Biochemist: The target is mammalian serine protease inhibitor Kazal-type 7: MKITGGLLLLCTVVYFCSSSEAASLSPKKVDCSIYKKYPVVAIPCPITYLPVCGSDYITYGNECHLCTESLKSNGRVQFLHDGSC

The starting design is a 93-residue minibinder: HHNKKELEKEYEEEMKEMYPLIIKILTSIKKMKNPSLARSLLRQLRAILLKVIAKMIKVLKNGENEDDLEELIEAIKDAKKDMKVILEIIKAN

Structure prediction before any mutation:
Amino acid sequence: MKITGGLLLLCTVVYFCSSSEAASLSPKKVDCSIYKKYPVVAIPCPITYLPVCGSDYITYGNECHLCTESLKSNGRVQFLHDGSC
Amino acid sequence: HHNKKELEKEYEEEMKEMYPLIIKILTSIKKMKNPSLARSLLRQLRAILLKVIAKMIKVLKNGENEDDLEELIEAIKDAKKDMKVILEIIKAN
């Protein structure tokens, strides 16, 4: 069954993505600048749930949703940490 | 009523369409000059793929039944939608 081949490939890509993040010695940062080209009310966000905690102590469904609130607040709301608060 | 053979064929078609999207995102990230943006997009791609991986593991663990395979196919379709959103964001920047 080709599912095991697909699983291996996706795990390899995930390992690559994780290794590229881990190679950085700087503190984790979330860059919201890629969303500045959209009206804040129309920012296209993925549906994937990967929660993050904002500096306002609100759990956001993913980084895109955090960035939406950050842009609405002129940068007052910032990334605090991965995972729910 | 879908049978297992039809679902396996649909799975293969959806995966065949998803692979080029993964490659296009990775190559676009490689060209980016902003390391923070590149890292953010890598995190988003990873999250999308982990969701699909979880459904693949469920299918393999539970003996490749039709219900789990349907769930996997839907997860792949959702992943493709999210990857296209990422590519639109990249194009806009």

Where do they meet?

Structural biologist: Binder helices 1 and 2 cradle the target's hydrophobic N-terminal helix, including I3, L7, L10 and V14. Helices 2 and 3 also meet the target loop from P44 to L50. The structures, like every verdict on whether a swap helps binding, are computed rather than measured.

Biochemist: How does a candidate with E64K and V85W fare?

Structural biologist: It is computed to be favorable and becomes the running best. On helix 3, valine touches only target P44, whereas tryptophan hydrogen-bonds to that backbone and spreads over target Y35, C45 and P46. Binder loop position 64 only grazes the target either way, so the ring is the likelier contributor.

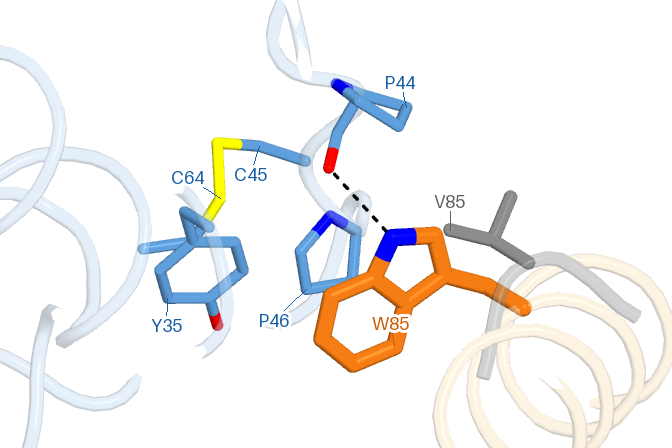
V85W beside target Y35 and P44 to P46, with the old side chain gray, the new one orange and target residues blue. Only one of the repeated predictions is pictured each time, with dashes for its possible hydrogen bonds; the discussion ignores those that don't recur across predictions.

Biochemist: What about Y19L with R46Y?

Structural biologist: The pair is computed to be unfavorable and is dropped. On helix 1, L19 keeps target L9 and adds M1. On helix 2, Y46 lies against target V14 and C17 but lacks arginine's hydrogen bond to S18, which may be the cost.

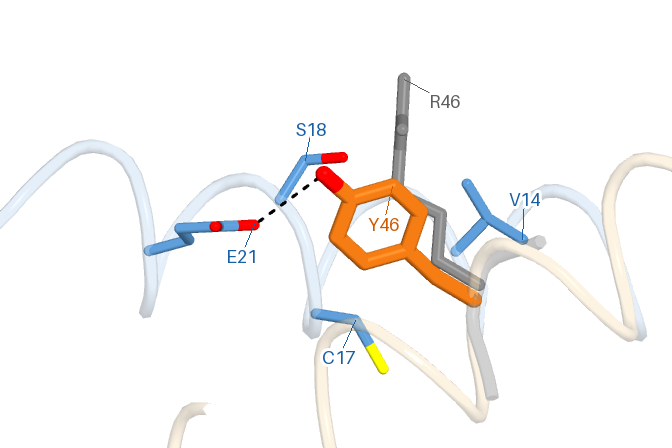
R46Y with target V14, C17, S18 and E21.

Biochemist: And Y11L, R39F, L50Y and A79G together?

Structural biologist: They are computed to be favorable, and all carry forward. On helix 2, F39 rests against target S20, E21 and S24, where arginine had no steady contact, while Y50 loses target V14. Binder L11 keeps target I3 but releases K2, and position 79 stays uninvolved. Binder R46 also gains a salt bridge to target E21. No single swap can take the credit.

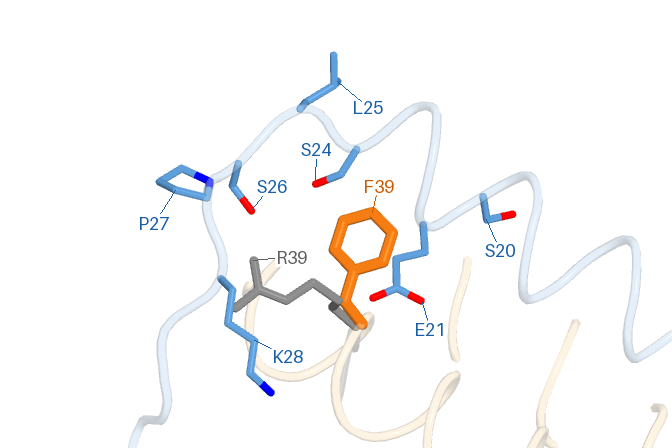
R39F with target S20, E21 and S24 to K28.

Biochemist: What does S40H do?

Structural biologist: It is computed to be unfavorable, so serine stays on helix 2. Both side chains hydrogen-bond to target E63, but histidine also presses against it, and binder R43 loses its salt bridge there. The ring may crowd this spot.

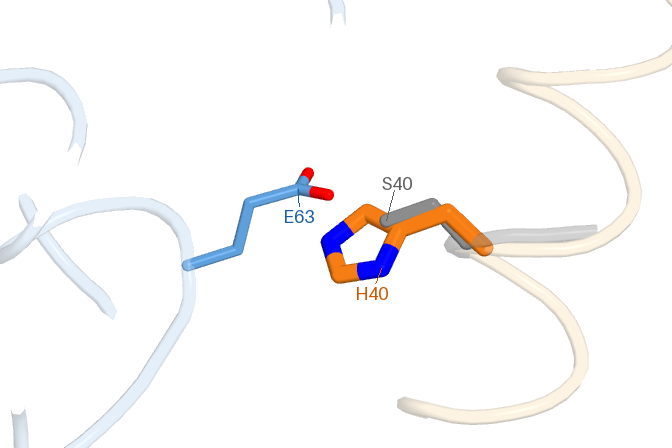
S40H beside target E63.

Biochemist: How about L11M with R46Y?

Structural biologist: That candidate is computed to be strongly unfavorable and is discarded. It has no reliable placement on the target, so there are no new contacts to read. Tyrosine cannot reproduce R46's salt bridge to target E21, a plausible cause.

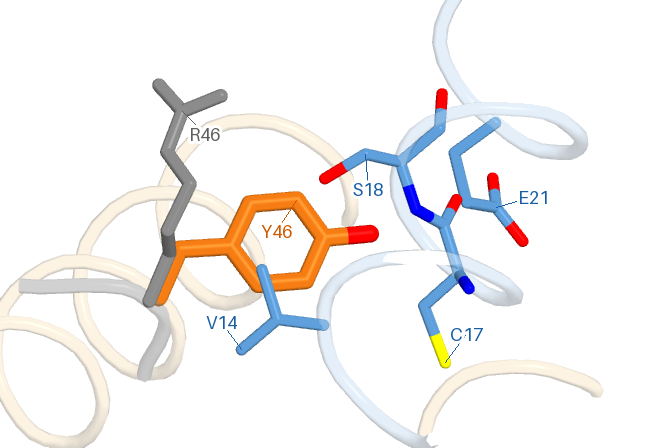
R46Y near target V14, C17, S18 and E21.

Biochemist: What of F39H, R43Y, I48L and I53W?

Structural biologist: These helix 2 swaps are computed to be strongly unfavorable, leaving the running best unchanged. The binding geometry is uncertain. Removing R43 sacrifices salt bridges to target E21 and E63, and tryptophan may be too large where I53 fits among target L7, L10 and C11.

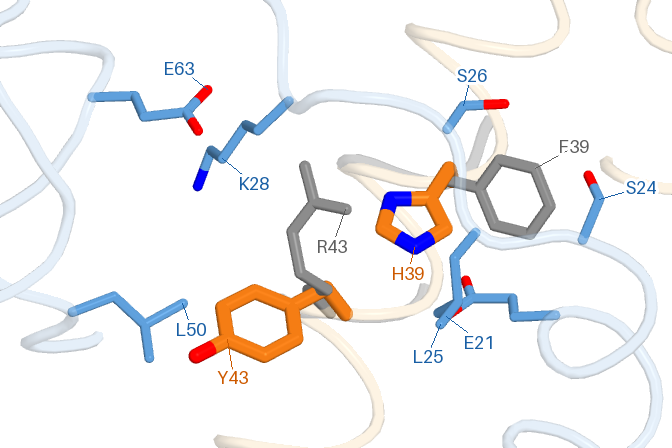
R43Y and F39H with target E21, S24, K28 and E63.

Biochemist: And F39L alone?

Structural biologist: It is computed to be roughly neutral, and F39 stays. Leucine keeps target S24 but loses S20 and E21, suggesting that the ring's extra reach matters little. Binder R43 also loses its bridge to target E63, so that loss alone probably doesn't explain S40H.

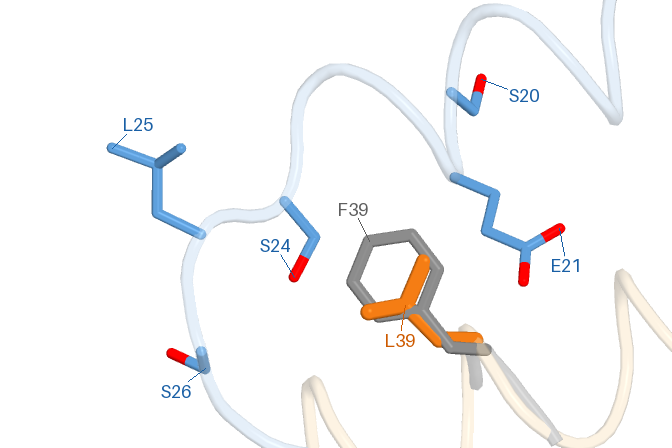
F39L with target S20, E21 and S24.

Biochemist: How do L11I, R43Q, R46H and A92D compare?

Structural biologist: The set is computed to be unfavorable and is left behind. Binder I11 still meets target I3, and D92, on helix 3, gains a salt bridge to target K37. However, Q43 trades its salt bridges for hydrogen bonds to target K28 and D82, and H46 only brushes target S18 and E21. Losing both arginines near the target's glutamates probably outweighs the new charge pair.

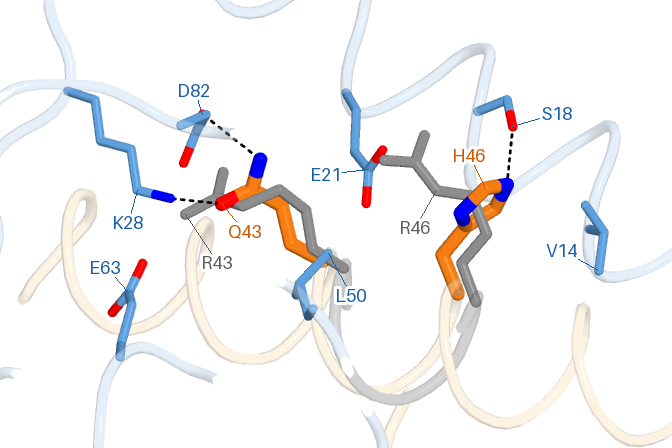
R43Q and R46H with target S18, E21, K28, E63 and D82.

Biochemist: What happens with L49F?

Structural biologist: This swap is computed to be favorable and joins the running best. Both side chains reach from helix 2 to target L10, V13 and V14. The larger ring probably covers that hydrophobic patch more fully. Elsewhere, binder Q44 gains a hydrogen bond to the backbone of target T48.

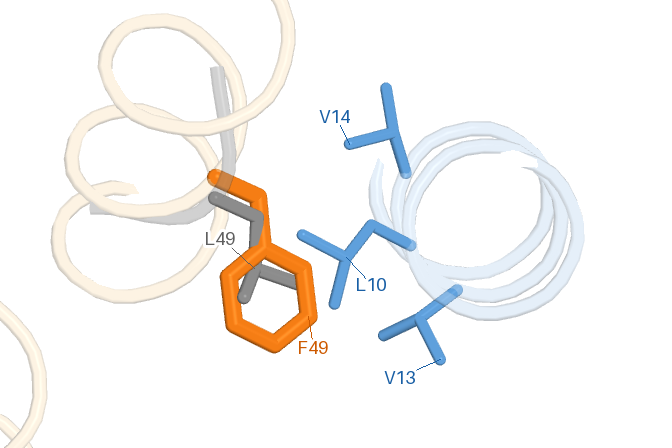
L49F against target L10, V13 and V14.

Biochemist: And a candidate carrying L37I, R46H, I53R and N93D?

Structural biologist: It is computed to be strongly unfavorable, so none is kept. No dependable complex emerges. Binder L37 and N93 both touch target I34 in the running best, but the other swaps look more suspect: histidine is a short, mostly neutral substitute for R46, and R53 would bring charge against target L7 and L10.

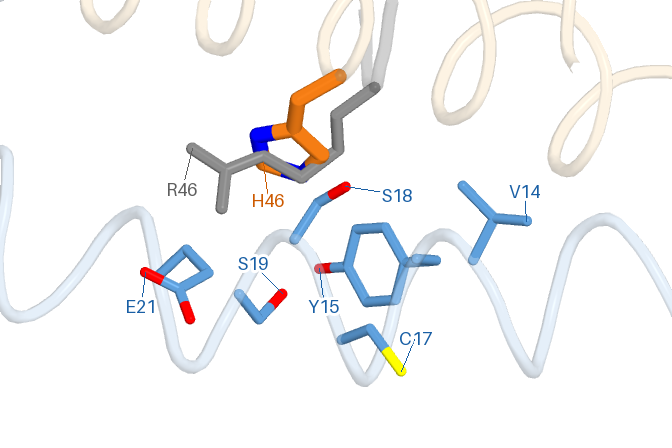
R46H near target V14, C17, S18 and E21.

Biochemist: What comes of E12D, Y19K, F39R and D78I?

Structural biologist: Together they are computed to be favorable, giving a new running best. On helix 1, D12 hydrogen-bonds to the backbone of target M1, which glutamate only grazes, and K19 keeps target L9 while releasing M1. R39 retains just target S24. On helix 3, I78 meets target I47 as aspartate does, but a hydrophobic side chain probably suits that neighbor better. Their contributions can't be separated.

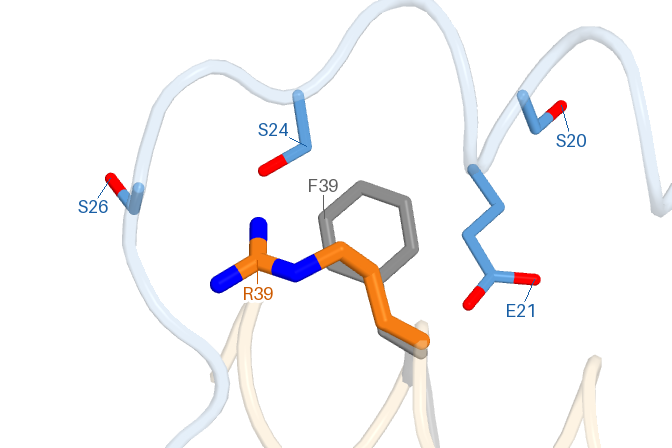
F39R with target S20, E21, S24 and S26.

Biochemist: What about L26S, R46K, A47Y and D82P?

Structural biologist: This combination is computed to be strongly unfavorable and is set aside. Without a trustworthy arrangement, only the old contacts offer clues. Serine shortens a side chain resting on target V13 and F16, lysine may not match arginine's bonding to target S18 and E21, and tyrosine may crowd target L50. Proline removes the binder carboxylate that hydrogen-bonds to target I47 and T48, and could distort helix 3.

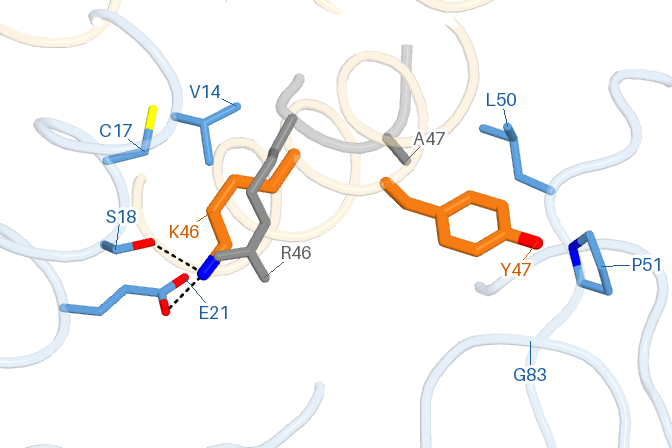
R46K and A47Y with target V14, S18, E21 and L50.

Biochemist: How does Q44H with W85V fare?

Structural biologist: It is computed to be strongly unfavorable, and the running best stands. On helix 2, H44 touches more of the target, including L50 and N62, but loses the hydrogen bond to T48's backbone. V85 gives up target Y35, C64 and the bond to P44's backbone. Either swap could be responsible.

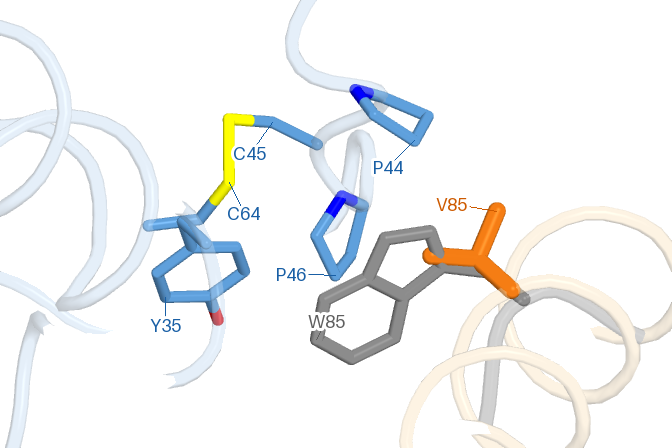
W85V with target Y35, P44 to P46 and C64.

Biochemist: And R39I by itself?

Structural biologist: It is computed to be unfavorable, so arginine remains. Isoleucine keeps target S24 and adds E21, yet binder S36 and Q44 lose their hydrogen bonds to the backbones of target K29 and T48. Its branching near the backbone may shift how helix 2 sits; the local contacts alone don't explain the result.

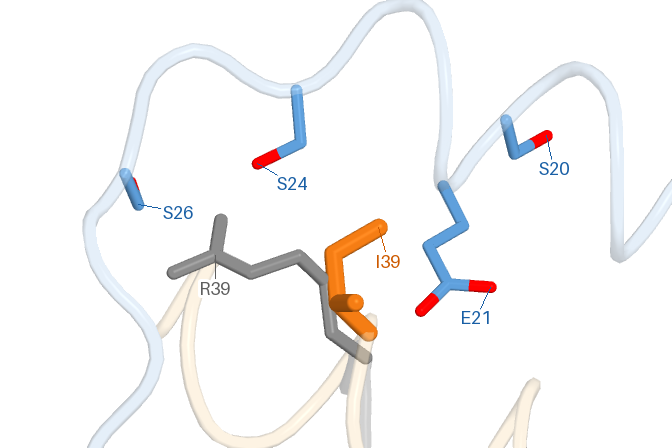
R39I with target S20, E21, S24 and S26.

Biochemist: What does K16E with W85V give?

Structural biologist: The pair is computed to be strongly unfavorable and is dropped. On helix 1, E16 gains a hydrogen bond to target M1's backbone as binder D12 loses its own. V85 still touches target P44 to P46, but again lacks Y35, C64 and the backbone bond. Large setbacks in both candidates sharing W85V point toward the tryptophan, though neither isolates it.

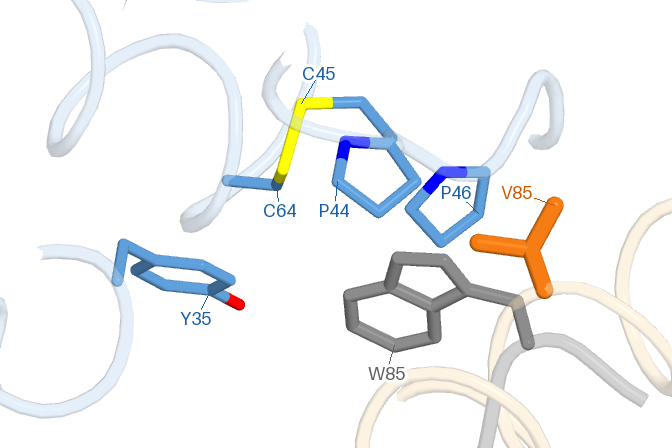
W85V beside target Y35, P44 to P46 and C64.

Biochemist: And M15W, V52Q, I78W and K81V?

Structural biologist: They are computed to be strongly unfavorable, and none carries forward. On helix 1, W15 exchanges target K2 and I3 for G6 and L10. Q52 puts a polar amide from helix 2 against target L10, probably a poor match. On helix 3, W78 keeps target I47, while V81 nearly loses it. The bulky rings may also disturb the fit.

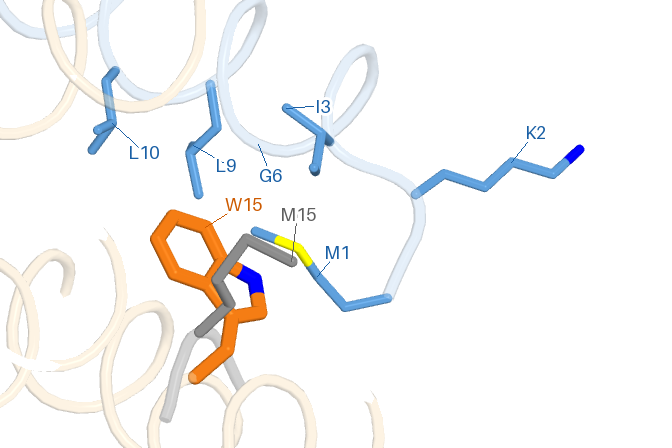
M15W with target M1, K2, I3, G6, L9 and L10.

Biochemist: Which candidate is best overall?

Structural biologist: The one combining Y11L, E12D, Y19K, L49F, L50Y, E64K, D78I, A79G and V85W, with position 39 back at arginine. It is computed to be far more favorable than the start, and its interface is confidently predicted.

Its sequence is: HHNKKELEKELDEEMKEMKPLIIKILTSIKKMKNPSLARSLLRQLRAIFYKVIAKMIKVLKNGKNEDDLEELIEAIKIGKKDMKWILEIIKAN

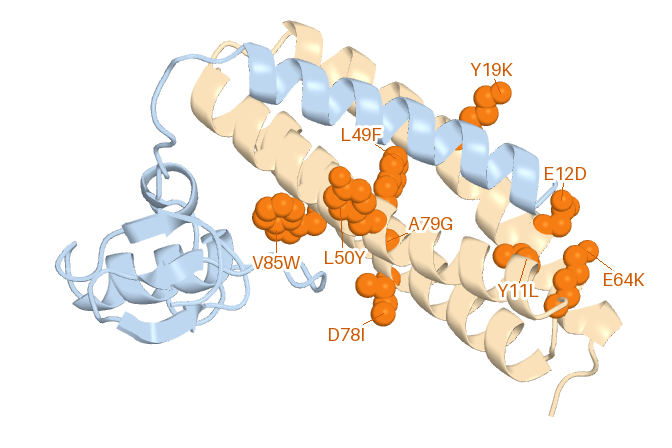
The whole final complex, with the target pale blue, the binder pale orange and side chains that differ from the start as orange spheres.

Biochemist: So what does this target want from a binder?

Structural biologist: The predictions favor a hydrophobic face against the target's N-terminal helix, built from binder F49, V52, I53, M56 and L60. Of these, only phenylalanine at 49 is supported by an isolated swap. Beside that face, they favor arginines at binder 43 and 46, pairing with target E21 and, for R43, E63, plus a small serine at 40. Along the target loop, they favor binder W85 for broad packing and a backbone hydrogen bond, Q44 and D82 for further hydrogen bonds, and probably a hydrophobic residue at 78.

They disfavor histidine at binder 40 and isoleucine at 39. Replacing R43, R46 or W85, putting polarity at 52, charge or great bulk at 53, or proline at 82 also looks costly, although that evidence comes from combined swaps.